# Substitutions in a nanobody modelled against a DUF5071 protein

The target is a DUF5071 domain-containing protein from Bacillota, and the binder is a 125-residue nanobody. All structures and binding effects here come from computational prediction, not laboratory measurement.

Target sequence: MSEGAKLEDIYKLIKDLSWNNPEHVQRDAVKELSNLKDEDVILLAKQSNDLCSKPCWDNAAIVLKNIGYPANAMALPYLMEWFQDITWPGVRPIITTLKDIETKILIPHIKNASISAINENDDCWANGLVYLIKELNLDQADFNNDKLFWKLEKIADR

Starting nanobody: QVQLQESGGGLVQAGGSLRLSCAASGGTISDYMMGWFRQAPGKEREFVAASRGSGGFAYYADSVRGRFTISRDNAKNTVYLEMNSLKPEDTAVYYCAAKVADYEDQTADDIRVFWGQGTQVTVSS

In silico complex, binder last:
């Protein structure tokens, strides 16, 4: 028998995160899900699935912050997608989570997301990634002075 | 602390429109994520729409996207739900909710959600 939480139990706890539930249900789900690690944290961070819907996202961000790095490492690529709209629930706790991670670990993920935003010509995502870069006190030198940041800013300003 | 009062519900024919209002007191709506939820008879309460921040950005359940619009009037401390192209399946009690806006050091113990009493919307065929 697995000693970890069963996948079915994790799904229920994620649904309990919705602000539609009583406060104590939400709090208990946050506390229990804060023990997740490795690939299971992706379920919290991947916003495109039906499981972790928008009313869950602010609490999911709290969980991801509680888990912390390195246990939340597998979520990092998906956390960059939260910046597709900086008004989305949970974005502020996600910024806090990222500030606790070494810049050299974050740079590859920010670069990959920036390339995707540029290729998709996604103005809102580009704006969100520029916002994140500024919140992290990063500049063009942190990206080896390539044209990536300038390209990203050009799309963000449109 | 914040108290919410919905109004604007009623009976409307399919294809019609209604605007719901949610007046807040004891708190300022700009400090909250403001949302609308609804509960049809025999169903669980479901998310409808939410609005956050001074930018007026909003997000919607798939079932209402394109037909419903959430908006805010910070001067009146009021949130609105404009409902167009109404269908019988939109029949429900509609609730306004305020959840403490996320901030950088938010914890589980900071989770607070305030609910209004609800307003009935009935869409006849």
């Amino acid at each position: 028998m697995s000693e970890g939480a069963k996948l079915e139990d994790i799904y229920k706890l994620i649904k309990d995160l919705s602000w539609n539930n009583p406060e104590h249900v939400q709090r208990d789900a946050v506390k229990e899900l804060s023990n997740l690690k490795d690939e299971d944290v992706i379920l919290l961070a991947k916003q495109s699935n039906d499981l972790c819907s928008k009313p869950c996202w602010d609490n999911a961000a709290i969980v991801l912050k509680n888990i912390g790095y390195p246990a939340n490492a597998m979520a990092l690529p998906y956390l960059m997608e939260w910046f597709q709209d900086i008004t989305w629930p949970g974005v502020r706790p996600i910024i806090t989570t990222l500030k606790d991670i070494e810049t050299k670990i974050l740079i590859p993920h920010i670069k990959n997301a920036s390339i995707s935003a540029i290729n998709e010509n996604d103005d809102c995502w580009a704006n969100g990634l520029v916002y994140l870069i500024k919140e992290l006190n990063l500049d063009q030198a942190d990206f080896n002075n390539d044209k990536l940041f300038w390209k990203l800013e050009k799309i963000a300003d449109r | 602390q914040v108290q919410l009062q919905e109004s604007g519900g009623g009976l409307v024919q399919a294809g019609g429109s209604l605007r719901l209002s949610c007046a807040a007191s004891g708190g300022t709506i700009s400090d909250y994520m403001m949302g609308w939820f609804r509960q049809a008879p025999g169903k669980e309460r479901e998310f409808v729409a939410a609005s956050r921040g001074s930018g007026g950005f909003a997000y919607y359940a798939d079932s209402v996207r394109g037909r419903f619009t959430i908006s805010r009037d910070n001067a009146k401390n009021t949130v609105y739900l404009e409902m167009n192209s109404l269908k019988p399946e939109d029949t429900a009690v509609y609730y306004c909710a305020a959840k403490v806006a996320d901030y950088e050091d938010q914890t589980a113990d900071d989770i607070r959600v305030f609910w209004g009493q609800g307003t009935q919307v009935t869409v006849s065929s």

Numbering runs sequentially along each chain, without an antibody scheme. The starting design surrounds the target's W19 with M33, F37, A50 and K99, while framework R45 hydrogen-bonds to target N20. CDR2 meets the target loop around T87, and CDR3 lies across the helices bearing R27, I62 and P93.

Each mutant is compared with the template, the best design so far.

## 1. D102N and E104N

In CDR3, D102 hydrogen-bonds to the backbone of target G90 and touches P93, while E104 pairs with target K99. When both become asparagine, predicted binding weakens. N102 has no steady contact, and N104 only grazes target K65 and T96. Removing the charges may loosen the loop, though their effects cannot be separated.

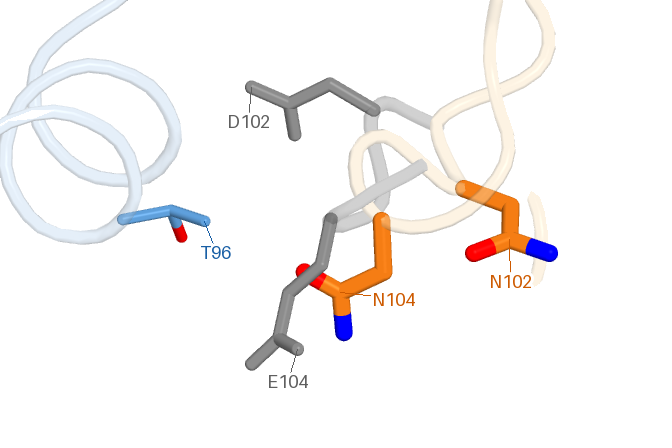
D102N and E104N near target T96, with the old binder overlaid on the new pose; old side chains are gray, new ones orange and target residues blue. Dashes in these pictures mark polar contacts in a single prediction; some don't hold up in repeat predictions, and the text doesn't count them.

## 2. M33K and E104D

CDR1 residue M33 rests against target W19 and D58, and E104 forms a salt bridge with target K99. In this mutant, the modelled interaction is far weaker than the template's, and no reliable pose emerges. A charge beside the tryptophan may be costly, or the shorter acid may miss its partner.

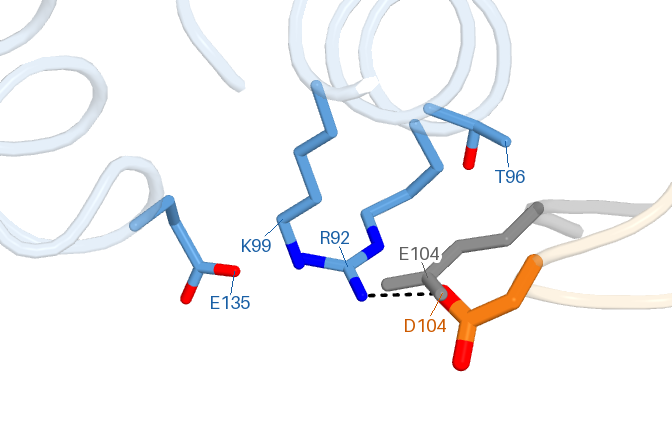
E104D with target R92, T96, K99 and E135.

## 3. Y59W and R112Y

Y59 in CDR2 lies against target K54 and P89, and R112 in CDR3 sits near the like-charged target R27. Scored against the target, the mutant shows a large predicted loss in affinity. Its placement is uncertain, so the cause is unclear, although tryptophan may be too bulky at 59.

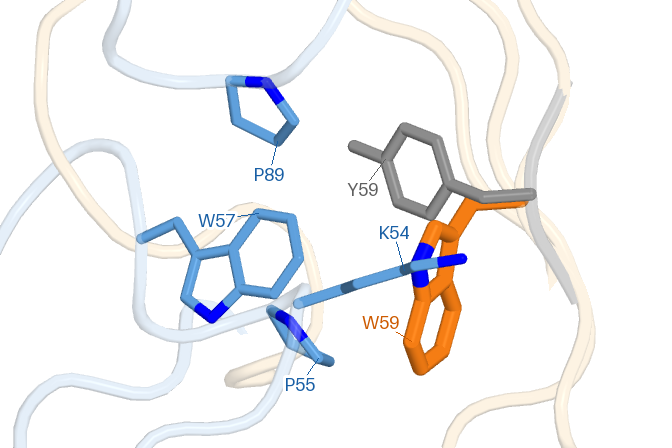
Y59W overlaid on the template's pose, with target K54, P55, W57 and P89.

## 4. K99Y

The binder's K99, in CDR3, touches target W19, hydrogen-bonds to Q26 and N59, and pairs with D58. With tyrosine here, the computed interaction loses much of its strength and has no dependable pose. In this setting, the ring apparently fails to make up for lysine's polar contacts.

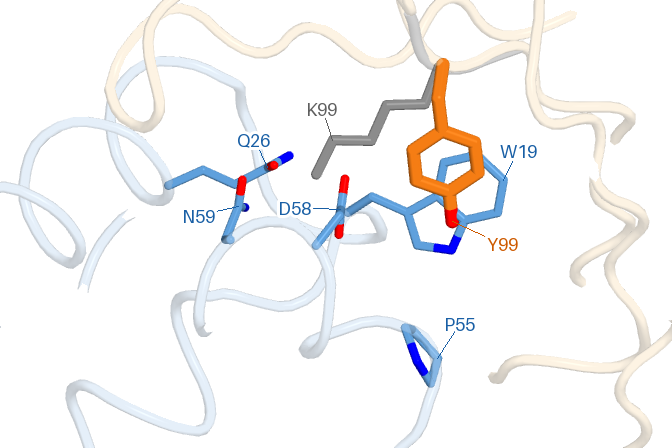
K99Y overlaid on the template's pose, with target W19, Q26, D58 and N59.

## 5. A97F and K99Y

The same lysine substitution now accompanies one at A97, a CDR3 residue that only brushes target W19. The pair is expected to raise affinity and becomes the template.

F97 and Y99 both pack against target W19, and Y99 also contacts D58 and hydrogen-bonds to N59. Binder F47 reaches W19 too, while R52 trades its backbone partners for a salt bridge with target D58. Since K99Y alone fares badly, F97 makes the difference in that background, probably by filling space beside the tryptophan. A97F alone is untested.

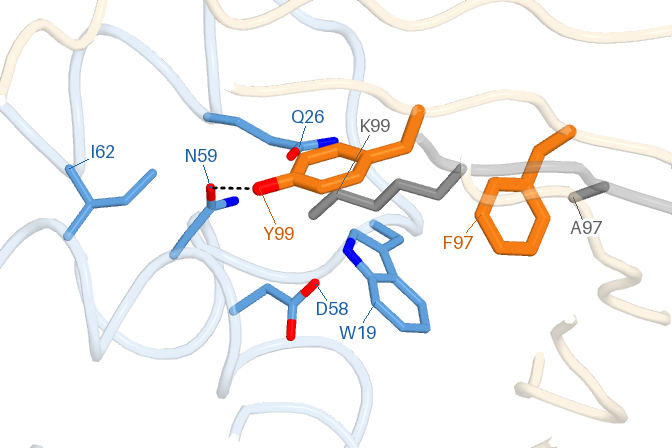
A97F and K99Y with target W19, Q26, D58, N59 and I62.

## 6. Q106L and V113T

In CDR3, Q106 touches target K65 and hydrogen-bonds to N66 and D100, while V113 contacts target E23, partly through a backbone hydrogen bond. Scoring the pair suggests better predicted binding, and both are carried forward.

L106 settles among target I62, K65, P93 and T96, whose nonpolar portions plausibly suit leucine. T113 keeps E23 and adds a hydrogen bond to target Q26, and binder Y103 gains a backbone hydrogen bond to target T96. Neither substitution can be credited alone.

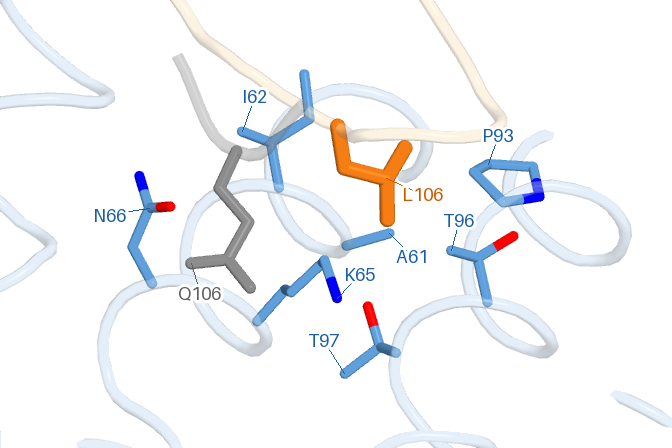
Q106L with target I62, K65, N66, P93 and T96.

## 7. R52K and D109A

R52 in CDR2 pairs with target D58 and touches R92, while D109 in CDR3 pairs with target K31. When these substitutions enter the template, predicted binding falls sharply. K52 merely skims target R92, and A109 hardly reaches target R27. Both salt bridges vanish, a likely cause even though lysine keeps the positive charge.

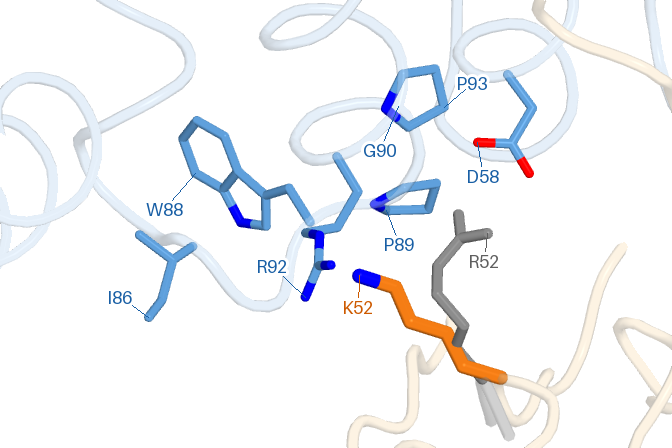
R52K with target D58, W88, P89 and R92.

## 8. L106A and I111D

L106 fills the target patch between I62 and T96. I111, also in CDR3, lies on target R27 and I62, with a backbone hydrogen bond to R27. In this mutant, modelled binding is much weaker, with no trustworthy pose. Both substitutions remove nonpolar surface, which probably deprives the loop of its grip around I62.

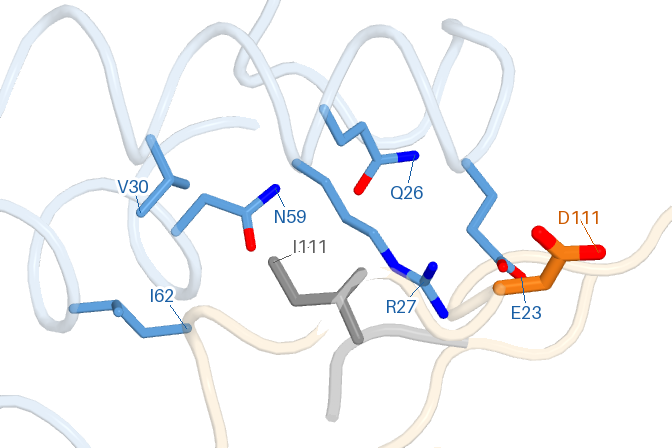
I111D overlaid on the template's pose, with target Q26, R27, V30 and I62.

## 9. F57L and F97V

F57 in CDR2 covers target I86 and T87, and F97 meets target W19. Against the target, this mutant shows a steep predicted drop in affinity and cannot be placed reliably. Valine may reopen the space beside W19, but the lost ring at 57 could also contribute.

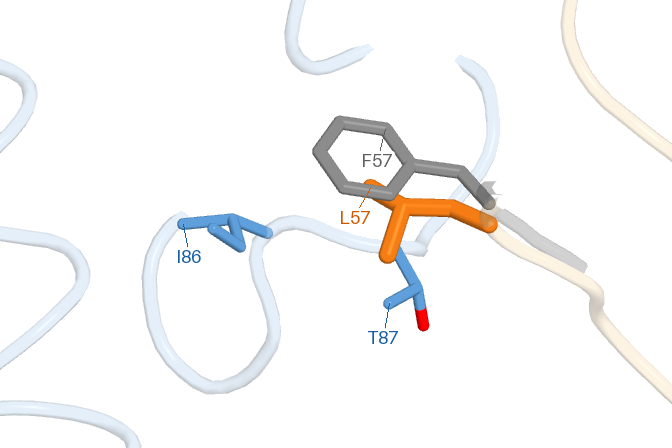
F57L overlaid on the template's pose, with target I86 and T87.

## 10. M33I

M33 now touches only target W19. With isoleucine, the computed interaction gains strength, and this mutant becomes the template. I33 keeps that contact, while binder T113 loses its hydrogen bond to target Q26 and R52 leaves target R92. The contacts do not explain the gain; perhaps a stiffer, branched side chain fits the tryptophan better.

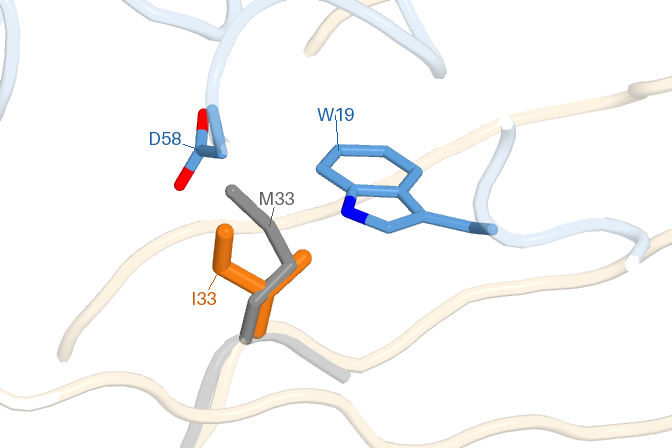
M33I with target W19 and D58.

## 11. F57W and Y99W

F57 rests on target T87, and Y99 contacts target W19 and D58 and hydrogen-bonds to N59. Two tryptophans here are expected to lower affinity greatly. W57 adds target I86, while W99 exchanges N59 for a hydrogen bond to target Q26. Binder Y103 and L106 lose their contacts with target T96, suggesting that added bulk displaces CDR3.

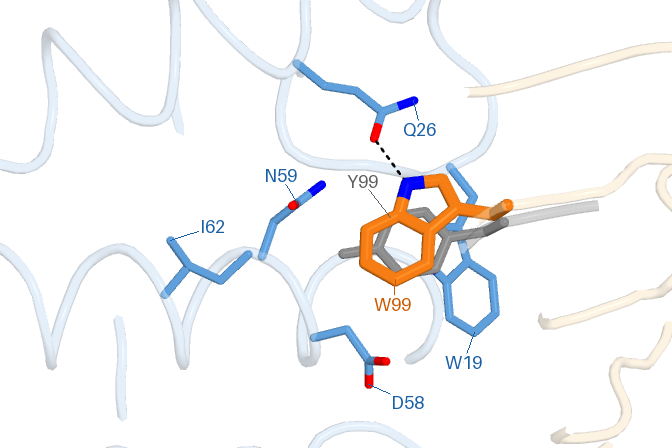
Y99W with target W19, Q26, D58, N59 and I62.

## 12. Y99R

Here Y99, which spans target W19, D58 and N59, changes alone. Scoring suggests far poorer predicted binding. R99 touches W19 and hydrogen-bonds to target Q26 and N59, but forms no salt bridge with D58, and the loop again loses target T96. With F97 present, tyrosine's shape seems to matter more than an extra hydrogen bond.

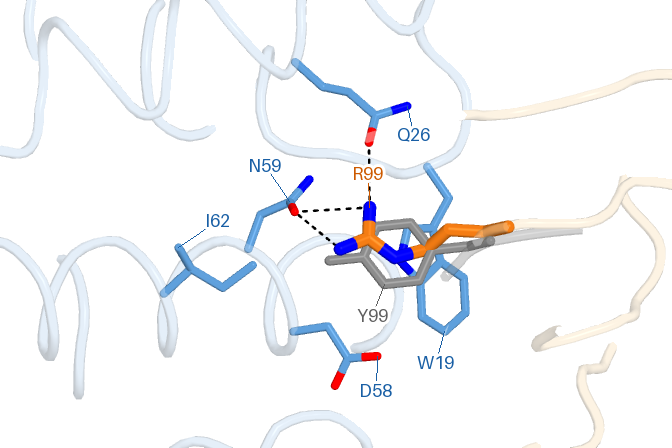
Y99R with target W19, Q26, D58, N59 and I62.

## 13. D109F

D109 holds the salt bridge to target K31. When phenylalanine replaces it, predicted binding is greatly weakened. F109 packs against target V30 and I62, but the charge pair is gone, and binder Y103 and L106 lose target T96. Together with the D109A mutant, this suggests that the acid helps anchor CDR3.

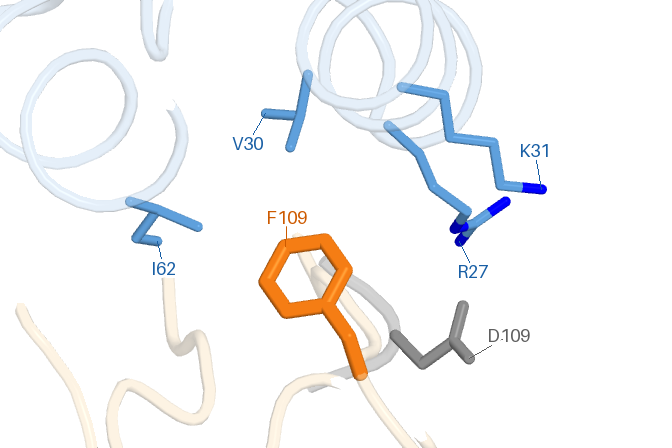
D109F with target R27, V30, K31 and I62.

## 14. Y103F

Y103 in CDR3 contacts target D58, R92 and P93, hydrogen-bonding to D58 and, through its backbone, to T96. In this mutant, modelled binding is about as strong as in the template, which stays unchanged. F103 retains only P93 and T96, so the hydroxyl appears dispensable.

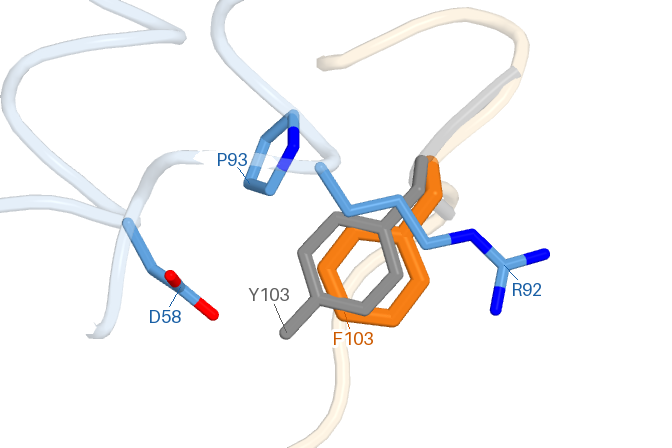
Y103F with target D58, R92 and P93.

## 15. R52S and Y103T

R52 and Y103 both engage target D58, and Y103 also reaches R92, P93 and T96. Scored against the target, the mutant shows a predicted loss in affinity. S52 makes no lasting contact, and T103 scarcely reaches T96. The missing salt bridge, the missing ring or both may be responsible.

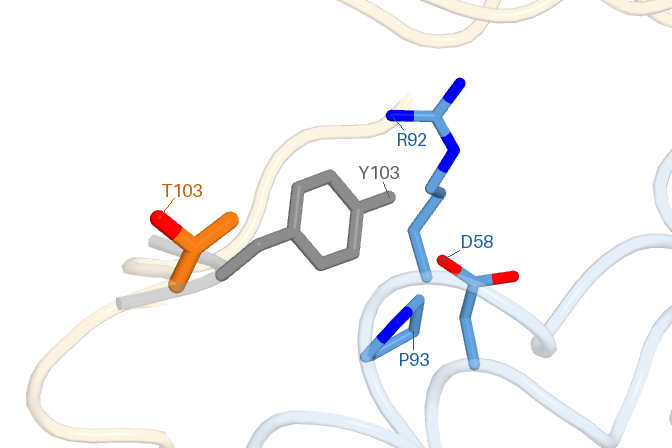
Y103T with target D58, R92 and P93.

## 16. Y59F and T113S

Y59 lies against target K54, W88 and P89, and T113 contacts target E23. The computed interaction keeps roughly the template's strength, and neither substitution is adopted. All these contacts persist, suggesting that the ring at 59 and the backbone at 113 do the work.

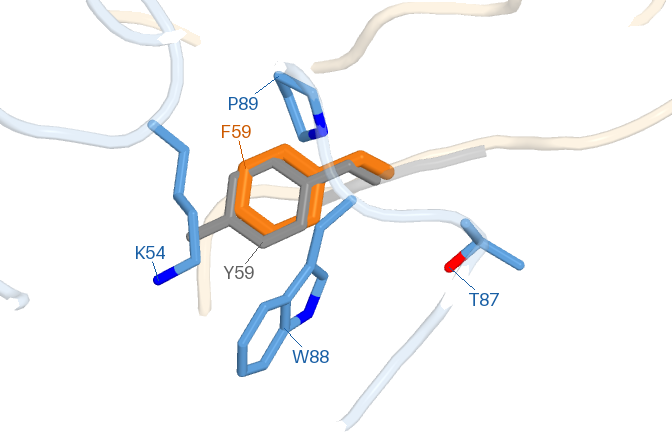
Y59F with target K54, T87, W88 and P89.

## 17. F97Y

F97 sits against target W19. Tyrosine here is expected to lower affinity severely, and the pose becomes uncertain. Only a hydroxyl is added, so the site is probably too tight or too nonpolar to accept it.

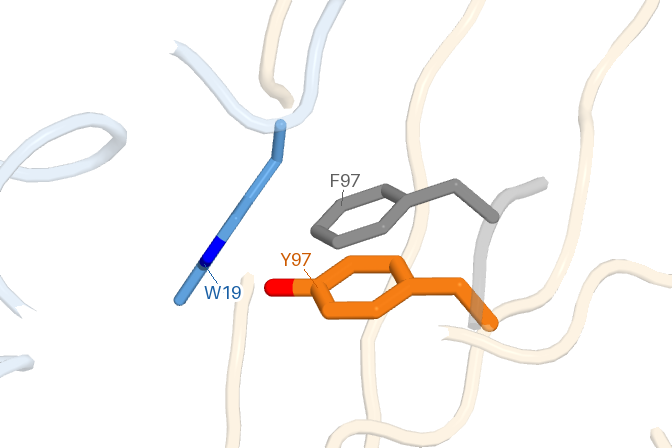
F97Y with target W19.

## 18. T107V and T113S

T107 in CDR3 lightly touches target I62, and T113 forms a backbone hydrogen bond to target E23. Scoring suggests essentially unchanged predicted binding, so the template stays. V107 has no consistent contact and S113 keeps E23, implying that neither original side chain contributes much.

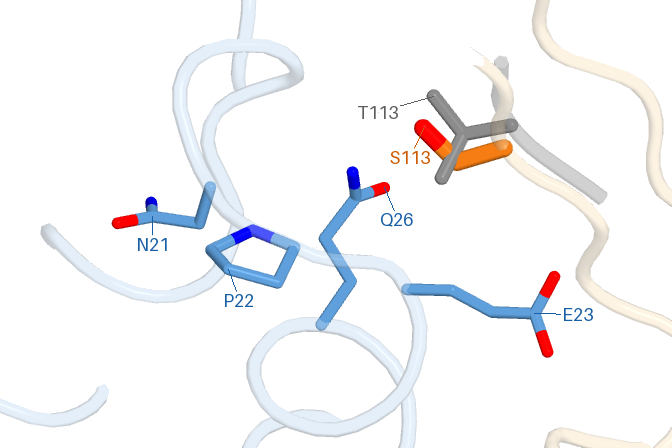
T113S with target N21, P22, E23 and Q26.

## What the target wants from a binder

The best design comes from mutant 10 and carries M33I, A97F, K99Y, Q106L and V113T. Its modelled interface is confident, and its predicted binding is far better than the starting design's.

Final nanobody: QVQLQESGGGLVQAGGSLRLSCAASGGTISDYIMGWFRQAPGKEREFVAASRGSGGFAYYADSVRGRFTISRDNAKNTVYLEMNSLKPEDTAVYYCFAYVADYEDLTADDIRTFWGQGTQVTVSS

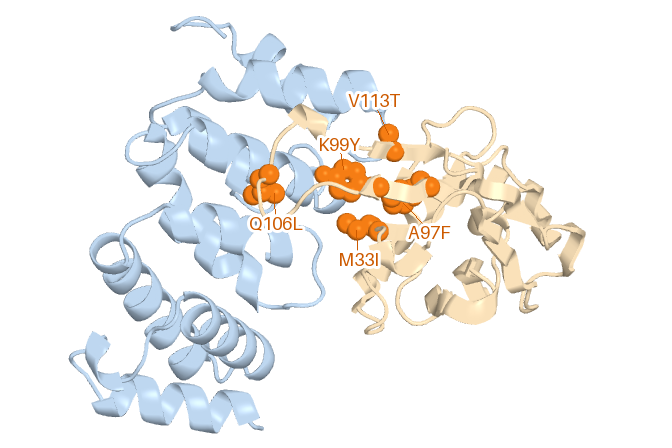
The final complex, with the target pale blue, the binder pale orange and the substituted side chains as orange spheres.

The predictions favor a snug, largely nonpolar enclosure for target W19, built from binder I33, F37, F47, A50, F97 and Y99. Phenylalanine at 97 and tyrosine at 99 work as a pair. Beside them, binder R45 hydrogen-bonds to target N20, though it is never varied.

Along CDR3, the models favor an aromatic ring at 103 over target P93, aliphatic residues at 106 and 111 around target I62, and an acid at 109 facing target K31. In CDR2, they favor arginine at 52 for target D58 and phenylalanine-sized rings at 57 and 59. Several of these preferences rest on paired substitutions and are less certain. Conservative changes are tolerated at 59, 103, 107 and 113.

The predictions argue against adding a hydroxyl at 97, putting arginine at 99, trading the salt bridge at 109 for nonpolar contact, or shifting CDR3 away from target T96.